Designing a minibinder for the DNA polymerase III chi subunit

A tryptophan, with an arginine next to it on the same helix, marks the binding site on the DNA polymerase III chi subunit from Burkholderiales. A 71-residue minibinder meets this site with its first helix. All structures and effects described here are predictions of a structural model, plausible but untested by experiment.

Target sequence: MSPAIAFHFNVPASPQAYLCRLLRKASLAGLRSWVLLPQDLLRPLDDALWTFSAEDFIPHAVCGIVPPAQWQRAAVVLSDGAMPEPGSGVSVLVNLLPAVPPGFEGFQRLIEVVPEDDALKAAARQRWRHYTGLGYTIERHDVAQLAQRLQER

Starting binder: SDLSSMSYEELQAEAIRVRAELGDIEFDEASDPKIRRAREKSKKAQRRKASLQRRAAELQEAIDEAERQQQ

The predicted pose of the binder on its target:
Amino acid sequence: MSPAIAFHFNVPASPQAYLCRLLRKASLAGLRSWVLLPQDLLRPLDDALWTFSAEDFIPHAVCGIVPPAQWQRAAVVLSDGAMPEPGSGVSVLVNLLPAVPPGFEGFQRLIEVVPEDDALKAAARQRWRHYTGLGYTIERHDVAQLAQRLQER
Amino acid sequence: SDLSSMSYEELQAEAIRVRAELGDIEFDEASDPKIRRAREKSKKAQRRKASLQRRAAELQEAIDEAERQQQ
Repeated sequence: MSPAIAFHFNVPASPQAYLCRLLRKASLAGLRSWVLLPQDLLRPLDDALWTFSAEDFIPHAVCGIVPPAQWQRAAVVLSDGAMPEPGSGVSVLVNLLPAVPPGFEGFQRLIEVVPEDDALKAAARQRWRHYTGLGYTIERHDVAQLAQRLQER
Repeated sequence: SDLSSMSYEELQAEAIRVRAELGDIEFDEASDPKIRRAREKSKKAQRRKASLQRRAAELQEAIDEAERQQQ
């Protein structure tokens, strides 16, 4: 299996609005998403998903807080490092962590998130090197333009 | 020419190295518009990138051929 890998550049330091829009788009397309993010972003994104989805409910769960049976039905699962089990039906992996996600090869899509921060860009360069060294073609997206397109909806 | 003297393992290692260097060029261009514009205006940078792209393609074809011969 060979995932489509995309890097999203120029992501705001406070990425919650961007992530909510990205995850809503994936959910409306019928795709289940697993989001790997630092522990300090879990509550802010969880809160944002609750308030963002007042008009369009996005079922989501936080890994390690709800039982596996509950998160297996969610459109979005938030994780501070745990990966989904093989065959779980997760299509999209969204990575905000500095390391290459173990087992990324098993997903339909991998979205690498790159904020405007030098340390995070340096970590993202290492992940980019890893994927290109393995022969992946990487799609590039400017989040400023992507956010503009999402606002026009 | 030097590809015909390389083992399968050597071809794979060289392909990784070439793709990594090409990937760094592409990352810089994607992450920094000033770098992208400067490289678009540099014939030396354009020639280097094109050379890496040709080398990557040649290595991939050699790897594919070696894999076919293993069948």

Each variant is compared with the current lead, initially the starting binder. Changes are always in the binder and, unless noted, in its first helix.

1. The first change is serine 31 to valine. The serine rests against the target's Phe9. This change produces a large gain in predicted binding, and the variant becomes the current lead. Valine meets the target's Lys121 instead, while binder Ala20 settles against target Arg129. A nonpolar side chain probably suits the hydrocarbon stem of the lysine.

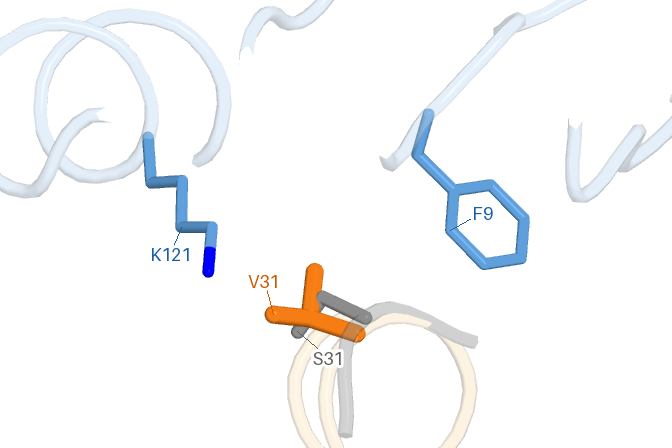
Serine 31 to valine beside target Phe9 and Lys121, with the old side chain gray, the new one orange and target residues blue. In every panel, a dashed line is a polar contact in that particular model; a bond that most other predictions lack is treated as absent in the text.

2. Aspartate 28, which forms a salt bridge with the target's Arg125, is changed to tyrosine. In the model, this appears to impair binding severely, and the aspartate stays. Tyrosine lies against Arg125 and hydrogen-bonds to it, but a neutral ring seems a poor substitute for an opposite charge.

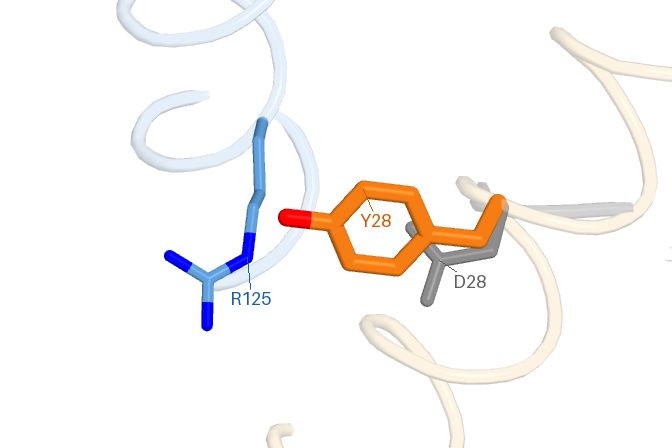
Aspartate 28 to tyrosine, with target Arg125.

3. Next comes glutamate 29 to leucine, where the glutamate has no lasting contact with the target. With this change made, the current lead remains by far the better predicted binder. The variant cannot be placed reliably on the target. Contacts do not explain this, though exposing a nonpolar group to water may contribute.

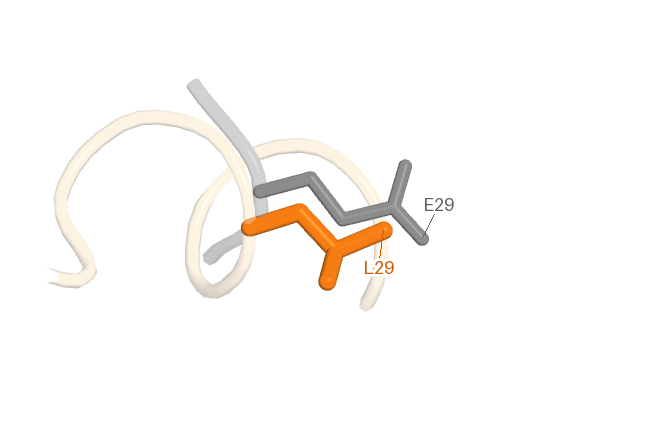
Glutamate 29 to leucine, with no target residue near enough to draw.

4. The change of aspartate 28 to arginine reverses the charge paired with the target's Arg125. The computed verdict is a large impairment, and the change is dropped. No dependable binding mode emerges. Repulsion between the arginines is plausible, and together with the tyrosine variant this suggests that the negative charge matters.

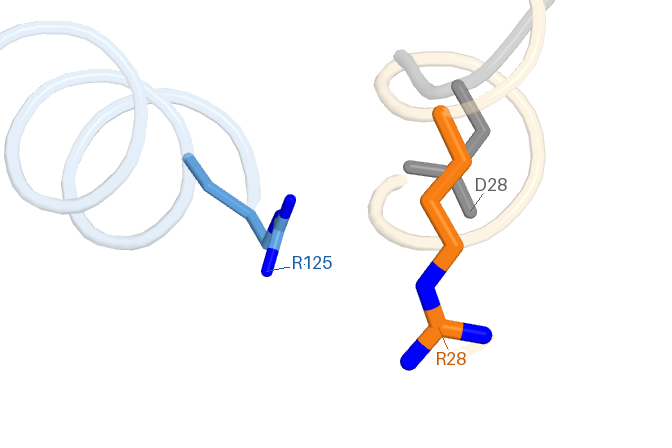
Aspartate 28 to arginine, with target Arg125.

5. Arginine 19 lies against the target's Gly133 and Gly135 and hydrogen-bonds to the Gly133 backbone. Changing arginine 19 to lysine produces a large loss in predicted binding, so arginine is retained. Lysine only grazes target Thr132, while binder Ala20 and Glu26 lose contact with target Arg129 and Trp128, respectively. Charge alone seems insufficient: arginine's flat, hydrogen-bonding tip probably fits the end of the target helix better.

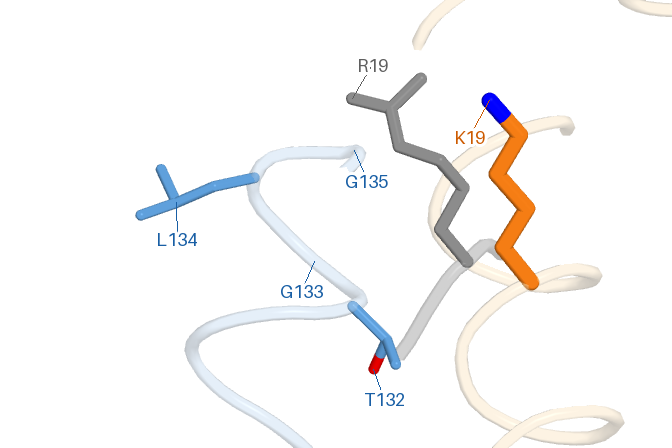
Arginine 19 to lysine, with target Thr132, Gly133, Leu134 and Gly135.

6. Glycine 23, whose backbone hydrogen-bonds to the target's Trp128, is changed to methionine. This appears to weaken modelled binding greatly and is not kept. Methionine preserves the bond and leans on target Trp128 and Thr132, but binder Ile16 and Arg19 lose their packing against target Gly133, as does Ala20 against target Arg129. The added bulk may wedge the helices apart.

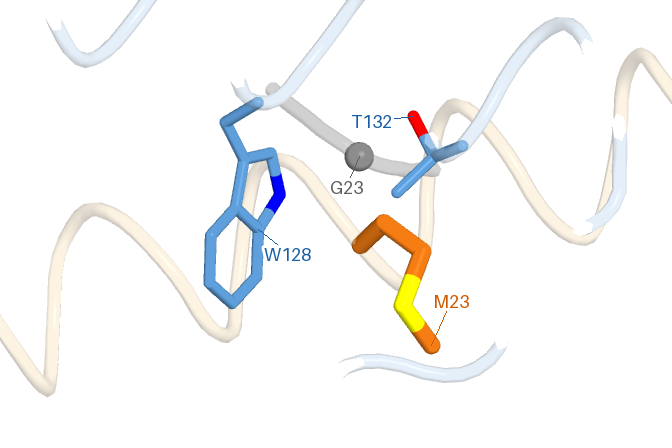
Glycine 23 to methionine, with target Trp128 and Thr132.

7. The next variant changes glutamate 26 to leucine, replacing a side chain that rests on the target's Trp128. The current lead is predicted to bind much better and stays in place. Leucine merely brushes target Trp128 and Arg140, and binder Arg19 and Ala20 lose packing with target Gly133 and Arg129. Its branched shape may follow the ring less well than glutamate's flexible stem.

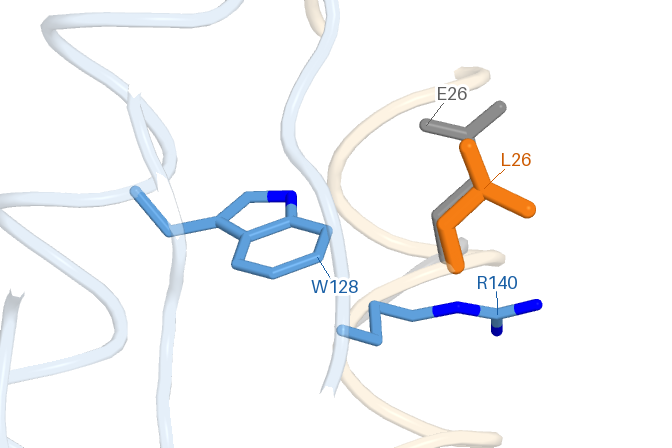
Glutamate 26 to leucine, with target Trp128 and Arg140.

8. Glutamate 21, in only glancing contact with the target's Arg129, is changed to asparagine. The predicted verdict is a large improvement, and this variant becomes the current lead. Asparagine hydrogen-bonds to Arg129, and so does the backbone of binder Ala20. A short, well-placed amide apparently serves this arginine better than a longer acid that scarcely engages it.

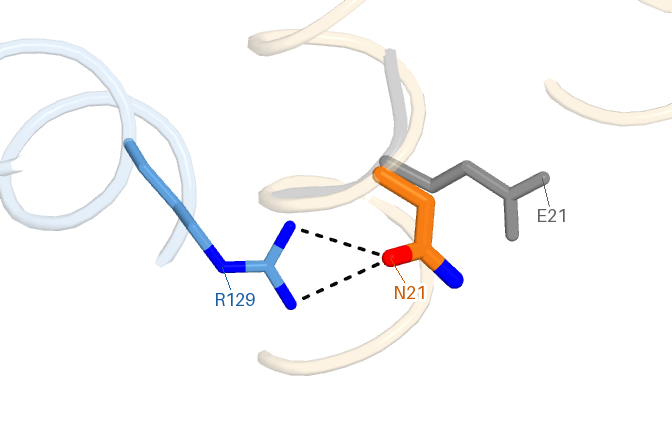
Glutamate 21 to asparagine, with target Arg129.

9. In the current lead, valine 31 touches both Phe9 and Lys121 of the target. Returning valine 31 to serine produces a large loss in computed binding, so valine stays. Serine reaches only Phe9, and binder Ala20 and Asn21 lose their hold on target Arg129. Valine thus seems to help seat the helix well beyond its own position.

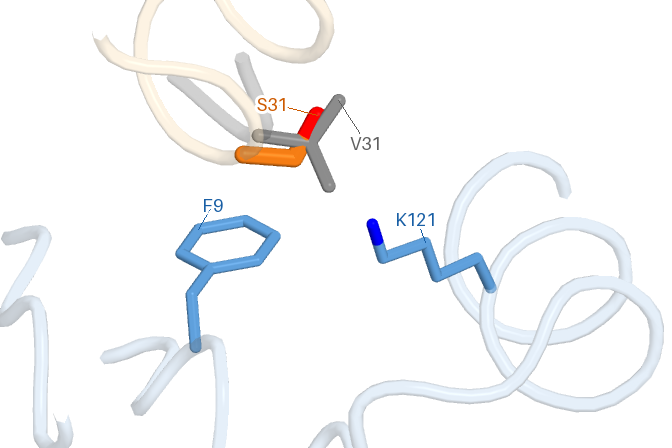
Valine 31 to serine, with target Phe9 and Lys121.

10. At the same spot, between the target's Phe9 and Lys121, valine 31 is changed to aspartate. This appears to impair predicted binding sharply and is set aside. Aspartate keeps both contacts and forms a salt bridge with Lys121, but binder Arg36 comes close to the like-charged target Arg140. Binder Asp24 also trades packing against target Arg125 for a backbone hydrogen bond. As with serine, a polar group seems ill suited here.

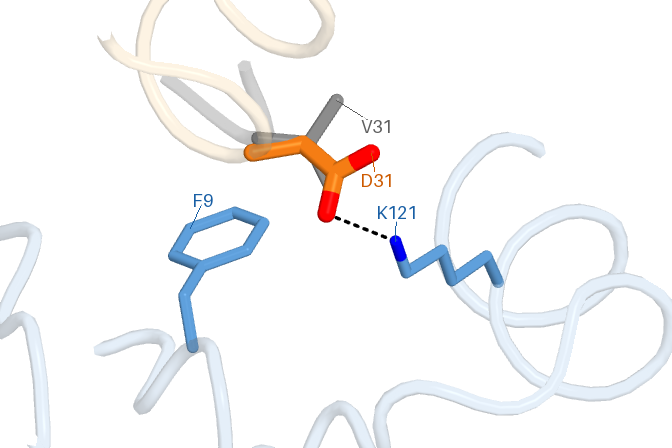
Valine 31 to aspartate, with target Phe9 and Lys121.

11. Serine 51, in the binder's third helix and without stable target contacts, is changed to alanine. The variant roughly matches the current lead as a predicted binder and is not adopted. Alanine likewise stays clear of the target, which probably explains the indifference.

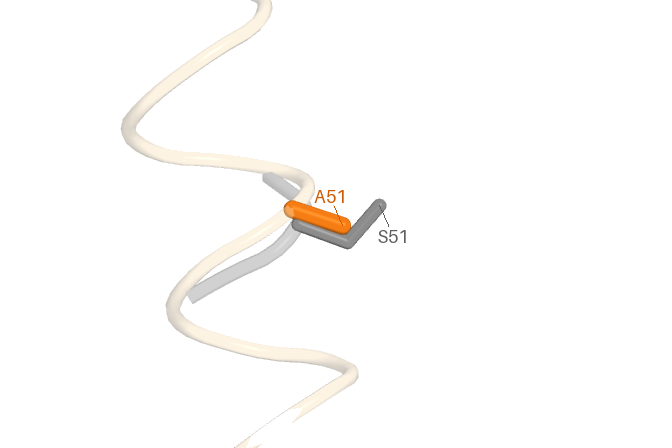
Serine 51 to alanine, with no target residue near enough to draw.

12. Aspartate 24 lies against the target's Arg125 and Arg129 and forms salt bridges with both. When aspartate 24 is changed to glycine, the computed verdict is improvement, and the variant becomes the current lead. Hydrogen bonds involving the backbone now join Gly24 to target Arg125 and binder Arg19 to target Thr132. Binder Phe27 gains target Lys121 and leaves Phe9. Removing the side chain may allow a closer fit that outweighs the lost salt bridges.

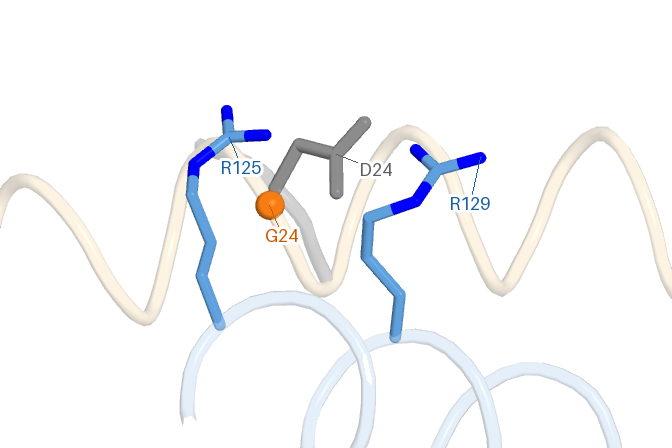
Aspartate 24 to glycine, with target Arg125 and Arg129.

13. Alanine 30 rests against the target's Phe9. Changing alanine 30 to proline produces a large loss in predicted binding, and alanine remains. The model finds no reliable placement for this variant. Proline lacks the amide hydrogen needed within a helix and probably distorts the binding surface.

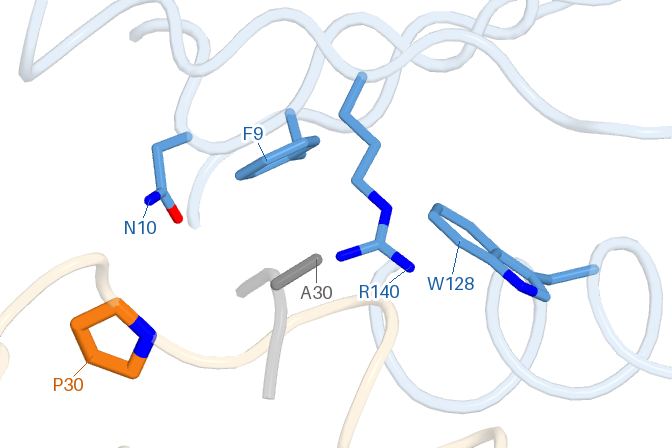
Alanine 30 to proline, overlaid on the earlier design's pose, with target Phe9, Asn10, Trp128 and Arg140.

14. Arginine 19 now hydrogen-bonds with the target's Thr132 and Gly133 and also touches Gly135. Changing arginine 19 to glutamine appears to impair modelled binding and is not carried forward. Glutamine keeps the backbone bond with Thr132 and still touches Gly133, but loses the Gly133 hydrogen bond and the Gly135 contact. Binder Val31 also leaves target Lys121. Like lysine, glutamine seems unable to reproduce arginine's combination of reach and hydrogen bonding.

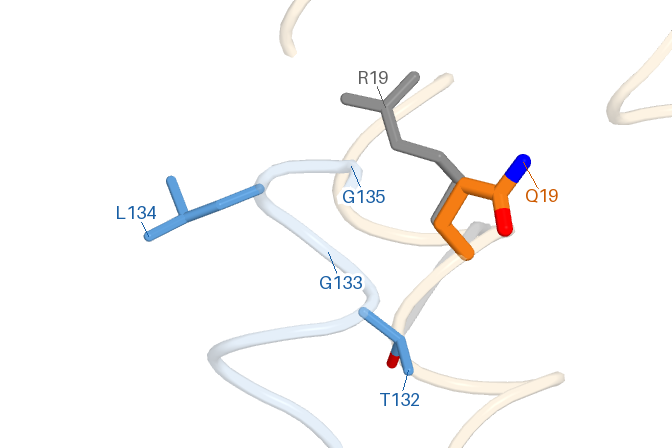
Arginine 19 to glutamine, with target Thr132, Gly133, Leu134 and Gly135.

15. Another variant changes alanine 30 to leucine, next to the target's Phe9. It is expected to bind about as well as the current lead, which is retained. Leucine extends to target Trp128 and Arg140 as well, and binder Glu26 exchanges its Trp128 contact for a salt bridge with Arg140. Binder Val31 loses target Lys121. The gains and losses probably cancel.

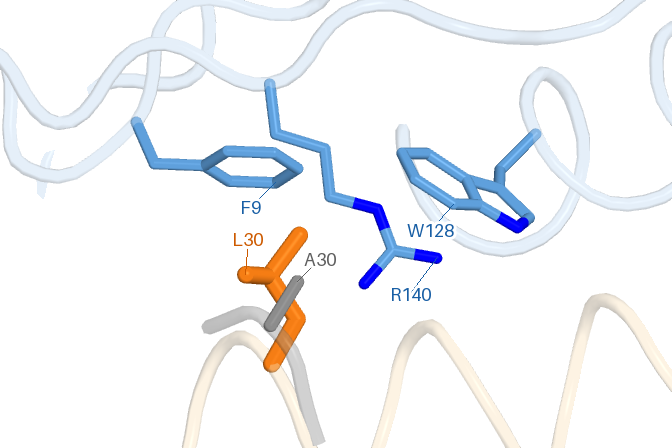
Alanine 30 to leucine, with target Phe9, Trp128 and Arg140.

16. Phenylalanine 27, nestled among the target's Lys121, Ala124, Arg125 and Trp128, is changed to isoleucine. The predicted verdict is a severe impairment, so phenylalanine stays. The variant has no well-defined position on the target. The smaller, branched side chain probably cannot fill the space occupied by the flat ring.

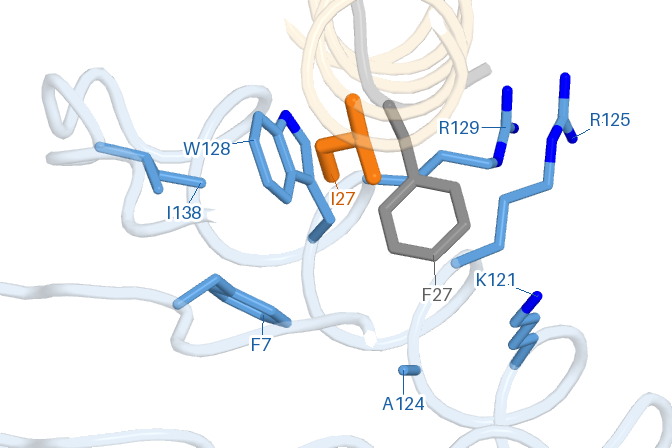
Phenylalanine 27 to isoleucine, overlaid on the earlier design's pose, with target Phe7, Lys121, Ala124, Arg125, Trp128, Arg129 and Ile138.

The best design overall is variant 12, which combines serine 31 to valine, glutamate 21 to asparagine and aspartate 24 to glycine. It is predicted to bind far better than the starting binder, and its interface is modelled with confidence.

Final binder: SDLSSMSYEELQAEAIRVRANLGGIEFDEAVDPKIRRAREKSKKAQRRKASLQRRAAELQEAIDEAERQQQ

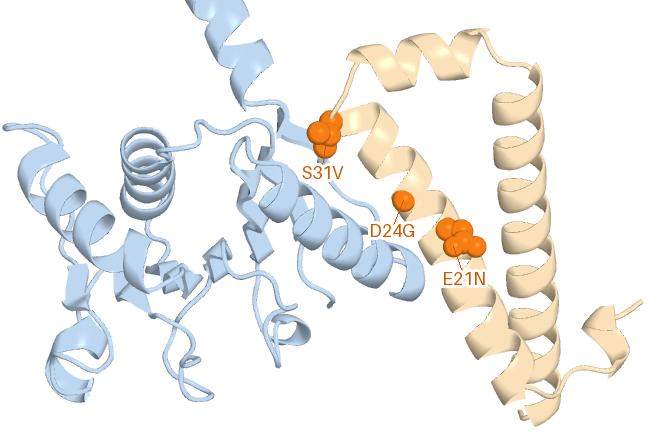
The final complex, with the target pale blue, the binder pale orange and the side chains that differ from the start as orange spheres.

The predictions favor a binder helix that lies close along the target's, with glycines at 23 and 24 letting its backbone bond to target Trp128 and Arg125. At one end, they favor aromatic Phe27 beside target Trp128 and nonpolar Val31 against target Phe9 and Lys121. At the other, binder Arg19 engages the target from Thr132 to Gly135. Between them, binder Asp28 supplies a negative charge for target Arg125, and Asn21 a short amide for target Arg129.

Position 30 accepts alanine or leucine. The model disfavors proline there, bulk at 23, serine or aspartate at 31, loss of the charge at 28, and leucine in place of the glutamates at 26 and 29. Although the site is rich in positive charge, acids are not favored everywhere: at 21, 24 and 31, an uncharged residue is predicted to serve better.